Designing a minibinder against a PNPLA domain

An arginine just beyond a glycine-rich loop is the landmark of this site, which lies on a PNPLA domain-containing protein from Bacteroidota. Facing it is a 68-residue minibinder with three helices. Every structure here is computed, and every change in binding is a prediction rather than a laboratory measurement.

Target sequence, possibly one domain of the protein: MKIGIALSGGGSRGFAHLGALKALEELGIKPTMIAGTSAGSLVGAFTAAGYSPDFIFETIQSLGIINSIKFAFNRFGLFKMDKVEEIFLKYIPHNSFEKLKIPLVVCATDIEKGEAVYFSEGELIKPVMASCSIPGIFEPIKFQDRVLVDGGVTNNLPIEQLEGICDLIIGVNVTPVSNNMPINSAKDILTKSLYLAIRNTSGAKLTRCDIAIEPTEIYNYNGLSMAKAKEIYQLGYEHAIRAAEGKLREL

Starting binder: MVKFALDNLERAIKRAKESKNPVMLAAVLYSFYTILELFGDEFNDEQWERFAELYREFVRIKRERRRR

Predicted starting complex, target first:
């Protein structure tokens, strides 16, 4: 059985991906193909390299990556990915899609040609870095005659890369819009309006997945807070258990 | 960090206004979303008002683009 998992972008909310992957592992559900955007491509790359969800969780927290991003941004006004590249090379030194244990597709955006780009072969690290290069926060990445930015601009949940290939498709969206999001102030309305505008790239597509994992409470957490990483992880775990067990009962 | 993020947003809006590439508008929208996600808890009232003014300008540009 070919089991595909699509992992959305979402900054530090990407810790929910690790909780979801842990829950799926415990249920005996092992993805055979991964598609990822932004934070989802980062988690996807480490997962495809053979690292466990708990190892990835501890590694990301221990490296101070978020503090390094904040420090560089405060000093330079735009973050460069050099430190992230060093960390990738430490844990995935082969820098190759072909040498991963699980096939991986990484989604980025070609900002000059105006299209989504999908990487699944050759050099691994540049595509993942590009997929995480949020416009206005990180410098764009030049690669293969393209100017690349974060994949969430064009496709924050790349389930299309699994359709027609995989027998079972799992989608994990860590950027949901909840009916419980407040609308009591101008700030609330603007916030919810932005979330609604983004959901076209991810939330509606979950209905096409066989297992849809969408931790609705995650809207309560911001994208750079490491203090809540374990709570976010746990939300992903709990939602994945419920979604996967529901699907297994139908089978 | 907030000042630089808002300066970057303003520059991105100006570039998107001059571009015919629809992905530039999508990139600006994504920047609004991610800056709110990353820095929204750190905004003071003045920074929040600047963020909201930039968003209103962005919406105006999107409306003008659709009329063409």

The binder's second helix supplies most of the contacts, and the other two flank it. Each variant is made from the running best and compared with it. Replaced residues are always the binder's, and the partners they touch are the target's.

1. Q: F4 on the first helix rests against F73, N74 and G77, loop residue N21 bonds to the I111 backbone, and R66 has no lasting partner. Y30, on the second helix, lies among I134, P135, G152 and V153 and hydrogen-bonds to D150. What's F4→I/N21→D/Y30→W/R66→D likely to do to binding? A: Likely nothing, so the starting design stays. W30 bonds to the G152 backbone and reaches N156 and I198, but the bonds to D150 and I111 go, and I4 misses N74. Gains and losses may cancel.

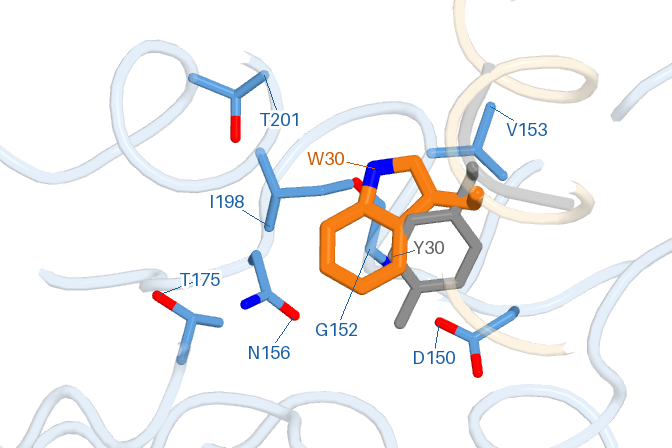
Y30→W among target D150, G152, V153, N156 and I198, with the old side chain gray, the new one orange and target residues blue. Dashes in these pictures mark polar contacts in a single prediction; a bond that most other predictions lack is treated as absent in the text.

2. Q: E37, on the second helix, forms a salt bridge with R13, a hydrogen bond with Y195 and a backbone bond with G223. How would you describe the impact of E37→V on binding? A: Positive, most likely, and this becomes the running best. V37 keeps the backbone bond and nestles against R13 and Y195. A partly buried carboxylate must shed water, a cost that even a salt bridge may not repay.

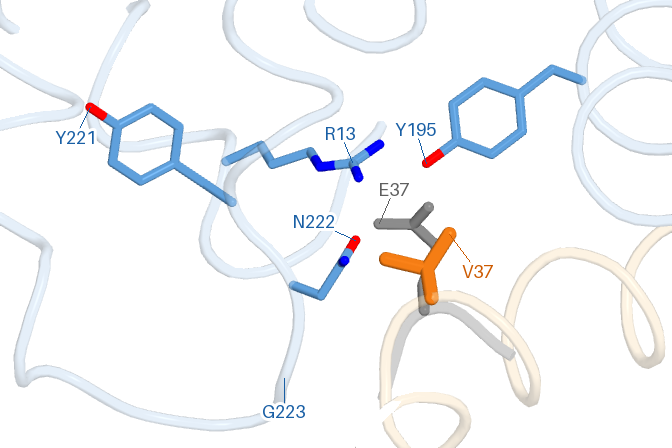
E37→V beside target R13, Y195 and G223.

3. Q: Binder N21 now bonds to the backbones of I111 and E112, Y30 bonds to D150, F32 leans on L194, and F39 grazes F73 and I137. Does N21→S/Y30→N/F32→L/F39→L hold the target more tightly? A: Seemingly not; its predicted grip loosens, and the variant is dropped. L32 still meets L194, but S21 and L39 have no steady partners and N30 keeps only V153. Emptying the pocket around position 30 is a plausible cause, though the other replacements may contribute.

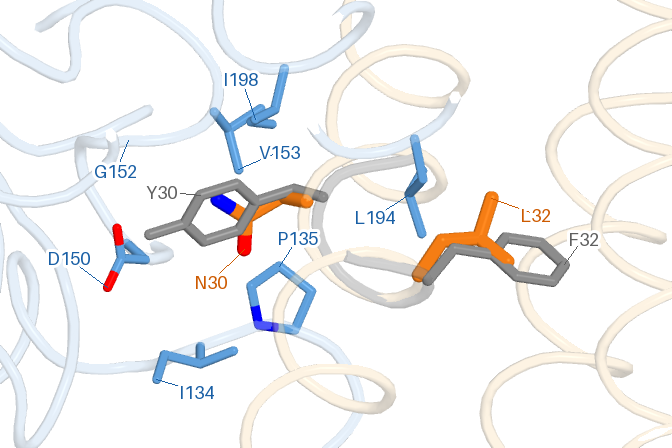
Y30→N/F32→L with target I134, P135, D150, V153 and L194.

4. Q: Y55, on the third helix, lies against L190 and L194. Quick sanity check on Y55→F: gain, loss, or wash? A: A predicted wash, and it is not kept. F55 touches the same leucines, suggesting that the ring does the work and the hydroxyl adds little.

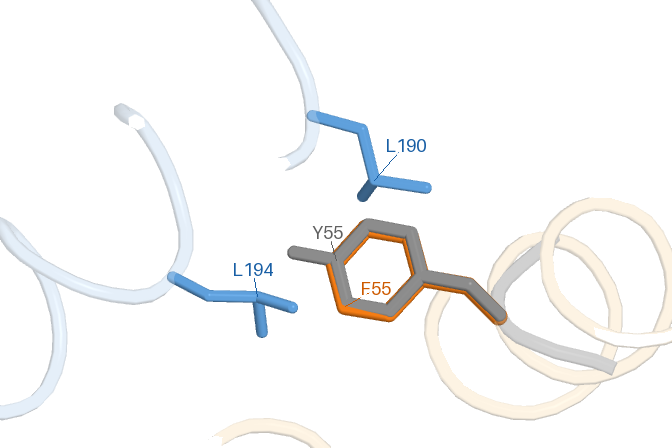
Y55→F against target L190 and L194.

5. Q: On the second helix, L29 touches A197 and F32 touches L194, while Y33 bonds to R13 and lies against T175, Y195 and I198. D45, on the third, has no steady contact. What's L29→M/F32→V/Y33→R/D45→E likely to do to binding? A: Likely diminish it greatly, so the running best stands. M29 shifts to I198 and V32 retains L194. R33 loses T175 and brings a positive charge close to the target's R13. Repulsion and the missing ring are reasonable suspects, although neither is isolated.

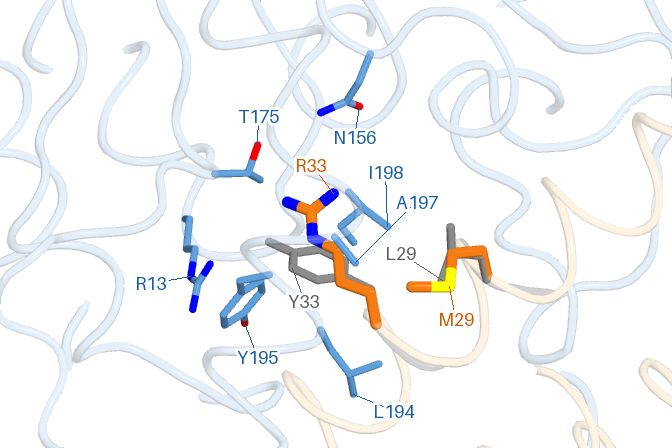
Y33→R/L29→M near target R13, T175, Y195, A197 and I198.

6. Q: Along the second helix, Y30 bonds to D150, T34 touches I134, L36 meets T191 and L194, and L38 meets L224. How would you describe the impact of Y30→W/T34→N/L36→H/L38→M on binding? A: Most likely positive, and all of them are carried forward. W30 keeps the D150 bond and reaches G9, N156 and I198, though it leaves I134 and P135. N34 stays on I134, H36 adds Y195, and M38 adds I137. Fuller packing may explain the result, but tryptophan cannot take sole credit, since it brought no net gain in variant 1.

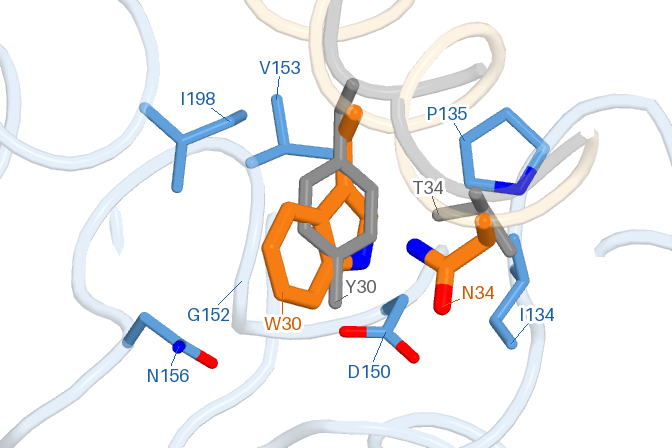
Y30→W/T34→N with target I134, D150, V153, N156 and I198.

7. Q: D41, at the end of the second helix, touches N222 and hydrogen-bonds to it. Does the D41→Q variant hold on more tightly? A: Seemingly not; its modelled grip stays similar, and aspartate remains. Q41 touches N222 without the bond, so neither that bond nor the charge appears essential.

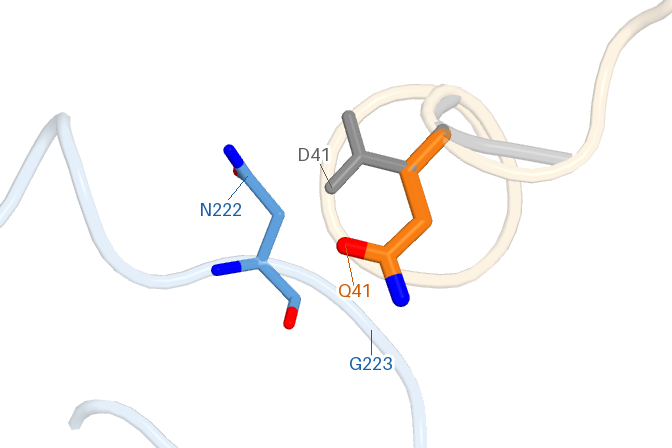
D41→Q beside target N222 and G223.

8. Q: N34, midway along the second helix, sits against I134. Is N34→S a gain, a loss, or a wash? A: A wash in the prediction, so asparagine stays. Serine also reaches I134, suggesting that a smaller polar side chain serves equally well.

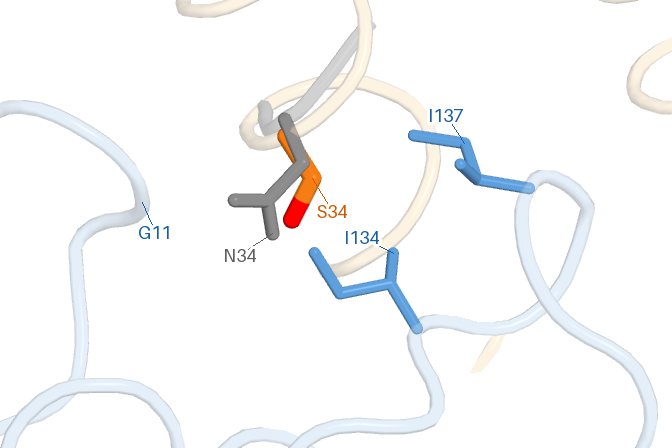
N34→S near target G11, I134 and I137.

9. Q: Binder A26 touches V153, Y33 bonds to R13 beside T175, Y195 and I198, and D41 bonds to N222. W48, on the third helix, covers K187 and L190. What's A26→G/Y33→E/D41→A/W48→A likely to do to binding? A: Likely weaken it sharply, and the variant is discarded. E33 forms a salt bridge with R13 but loses T175, A48 lets go of L190, and G26 and A41 only brush their partners. The charge pair apparently cannot offset so much lost packing, and glycine may also loosen the helix.

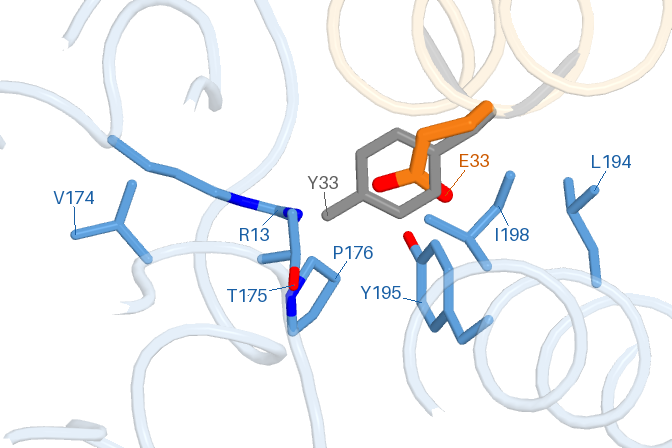
Y33→E among target R13, T175, Y195 and I198.

10. Q: Binder Y33 still offers a hydrogen bond to R13 and a ring to T175, Y195 and I198. How would you describe the impact of Y33→W on binding? A: Negligible, most likely, so tyrosine stays. W33 gives up the R13 bond, keeps the other partners and adds the target's G10 and L194. Either large aromatic seems to suit this spot, with extra packing perhaps making up for the bond.

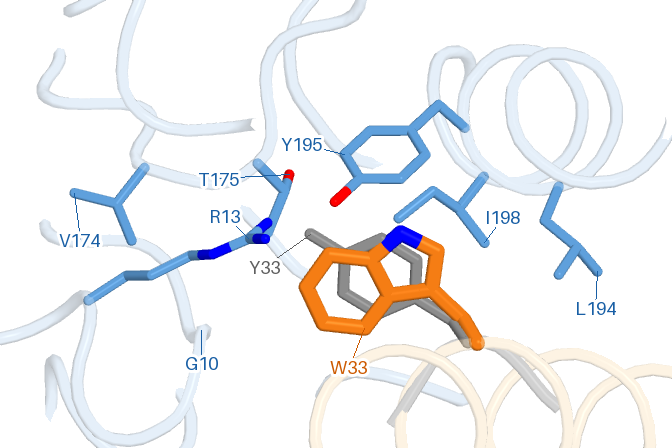
Y33→W among target G10, R13, T175, L194, Y195 and I198.

11. Q: Binder L29 rests on A197 and I198, Y33 lies between R13 and I198, N34 touches I134, and F51 on the third helix touches L190. Does L29→K/Y33→A/N34→H/F51→Y hold the target more tightly? A: Seemingly not; its predicted grip is far looser, and it is set aside. H34 and Y51 keep their partners, but K29 merely skims A197 and T201, and A33 retains only I198. Binder D41 also loses N222. Each variant lacking an aromatic at position 33 has fared much worse, which points to the ring, although other replacements always came along.

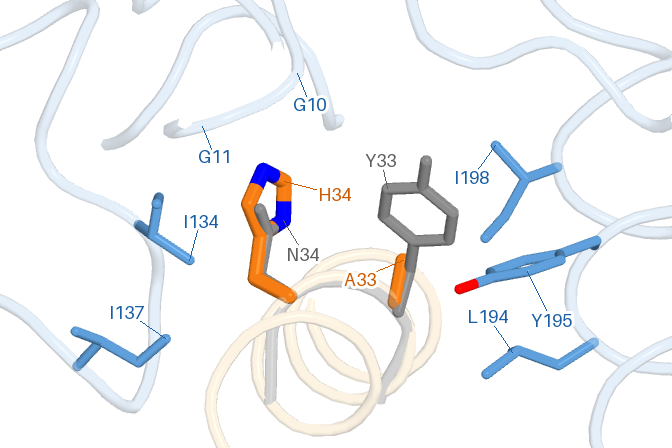
Y33→A/N34→H with target I134, L194, Y195 and I198.

12. Q: F4, on the first helix, lies against F73, N74 and G77. Quick check on F4→W: gain, loss, or wash? A: A computed wash, leaving the running best unchanged. W4 trades N74 for F76. Together with the isoleucine in variant 1, this suggests a patch that accepts varied hydrophobic shapes.

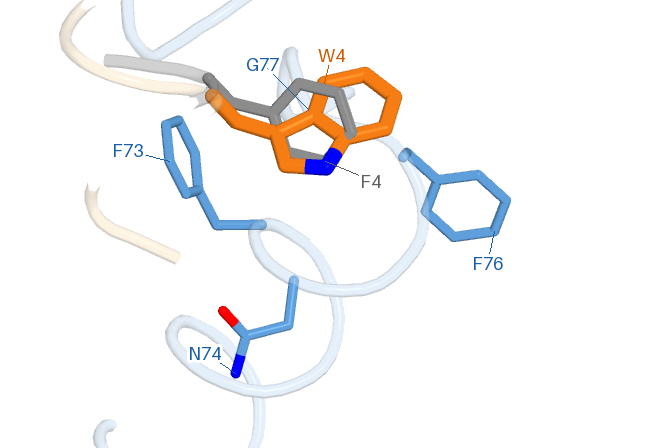
F4→W against target F73, N74, F76 and G77.

13. Q: L29, on the second helix, rests on A197 and I198. What's L29→K, on its own, likely to do to binding? A: Likely nothing, and leucine is retained. K29 keeps both partners and bonds to the A197 backbone, its long carbon chain presumably standing in for leucine. Lysine alone is therefore unlikely to explain the drop in variant 11.

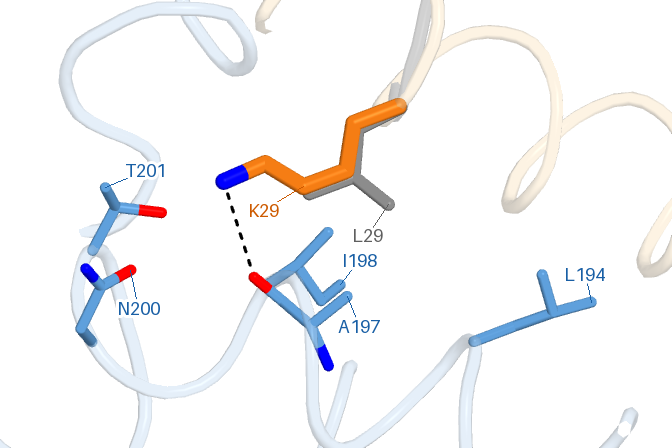
L29→K beside target A197, I198 and T201.

14. Q: Binder N34 touches I134, M38 lies between I137 and L224, Y55 meets L190 and L194, and R66 has no lasting partner. How would you describe the impact of N34→S/M38→E/Y55→F/R66→D on binding? A: Most likely negligible, so none is adopted. S34 and F55 keep their contacts, while E38 leaves its hydrophobic partners and bonds to the side chain and backbone of the target's S12. Those bonds may compensate for the lost packing.

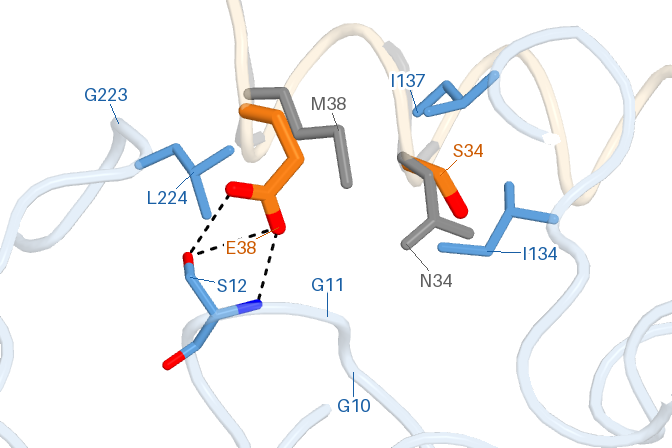
M38→E/N34→S near target S12, I134, I137 and L224.

15. Q: A5 on the first helix touches F73, F32 leans on L194, G40 on the second helix has no steady partner, and Y55 meets L190 and L194. Does A5→L/F32→A/G40→S/Y55→F hold the target more tightly? A: Seemingly yes, by prediction, and it becomes the running best. L5 reaches I137 as well as F73, S40 bonds to N222, and F55 adds S193, while A32 hardly meets L194. Binder N34 also gains a bond to the target's G11 backbone. Y55→F alone made little difference, so the benefit probably involves the other replacements, whose shares cannot be separated.

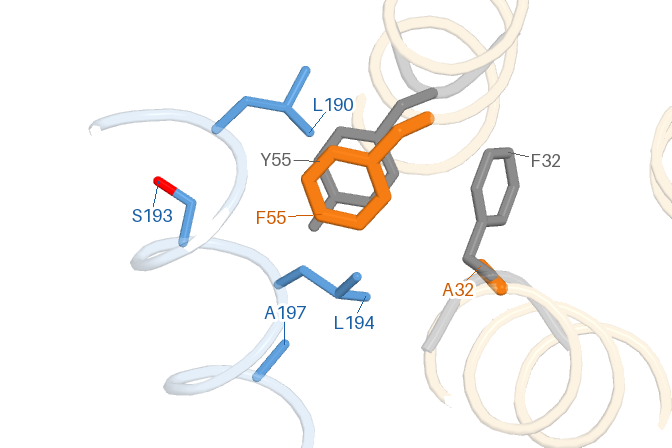
Y55→F/F32→A with target L190, S193, L194 and A197.

Variant 15 is the best overall, with a confidently modelled interface and predicted binding far better than at the start. It carries the replacements of variants 2, 6 and 15.

Final binder: MVKFLLDNLERAIKRAKESKNPVMLAAVLWSAYNIHVMFSDEFNDEQWERFAELFREFVRIKRERRRR

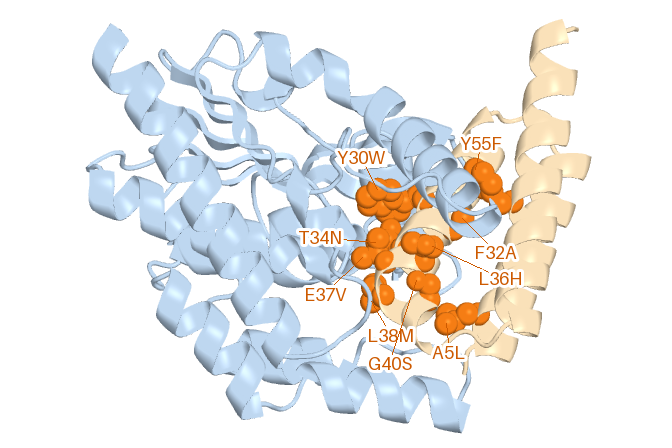
The final complex, with the target pale blue, the binder pale orange and side chains that differ from the start as orange spheres.

What does this target want? The predictions favor a second helix anchored by large aromatics at binder positions 30 and 33. The former fills the space by target G152 and V153 and bonds to D150, and the latter lies against T175, Y195 and I198. At binder position 37 they favor valine over glutamate, despite the target's nearby R13.

Around that core, the favored design sets L5 against target F73 and I137, M38 against L224, and W48, F51 and F55 along the target helix bearing L190 and L194. Its polar N34, H36 and S40 bond to the target's G11 backbone, T191 and Y195, and N222, respectively, though their individual benefits are unproven. Binder positions 4, 29, 34, 38, 41 and 55 tolerate some variety.

The predictions, all from combined replacements on this point, caution against shrinking position 30, putting a small or charged residue at 33, or stripping packing from several positions at once. A salt bridge to the target's R13 appears to be a poor substitute for a snug fit.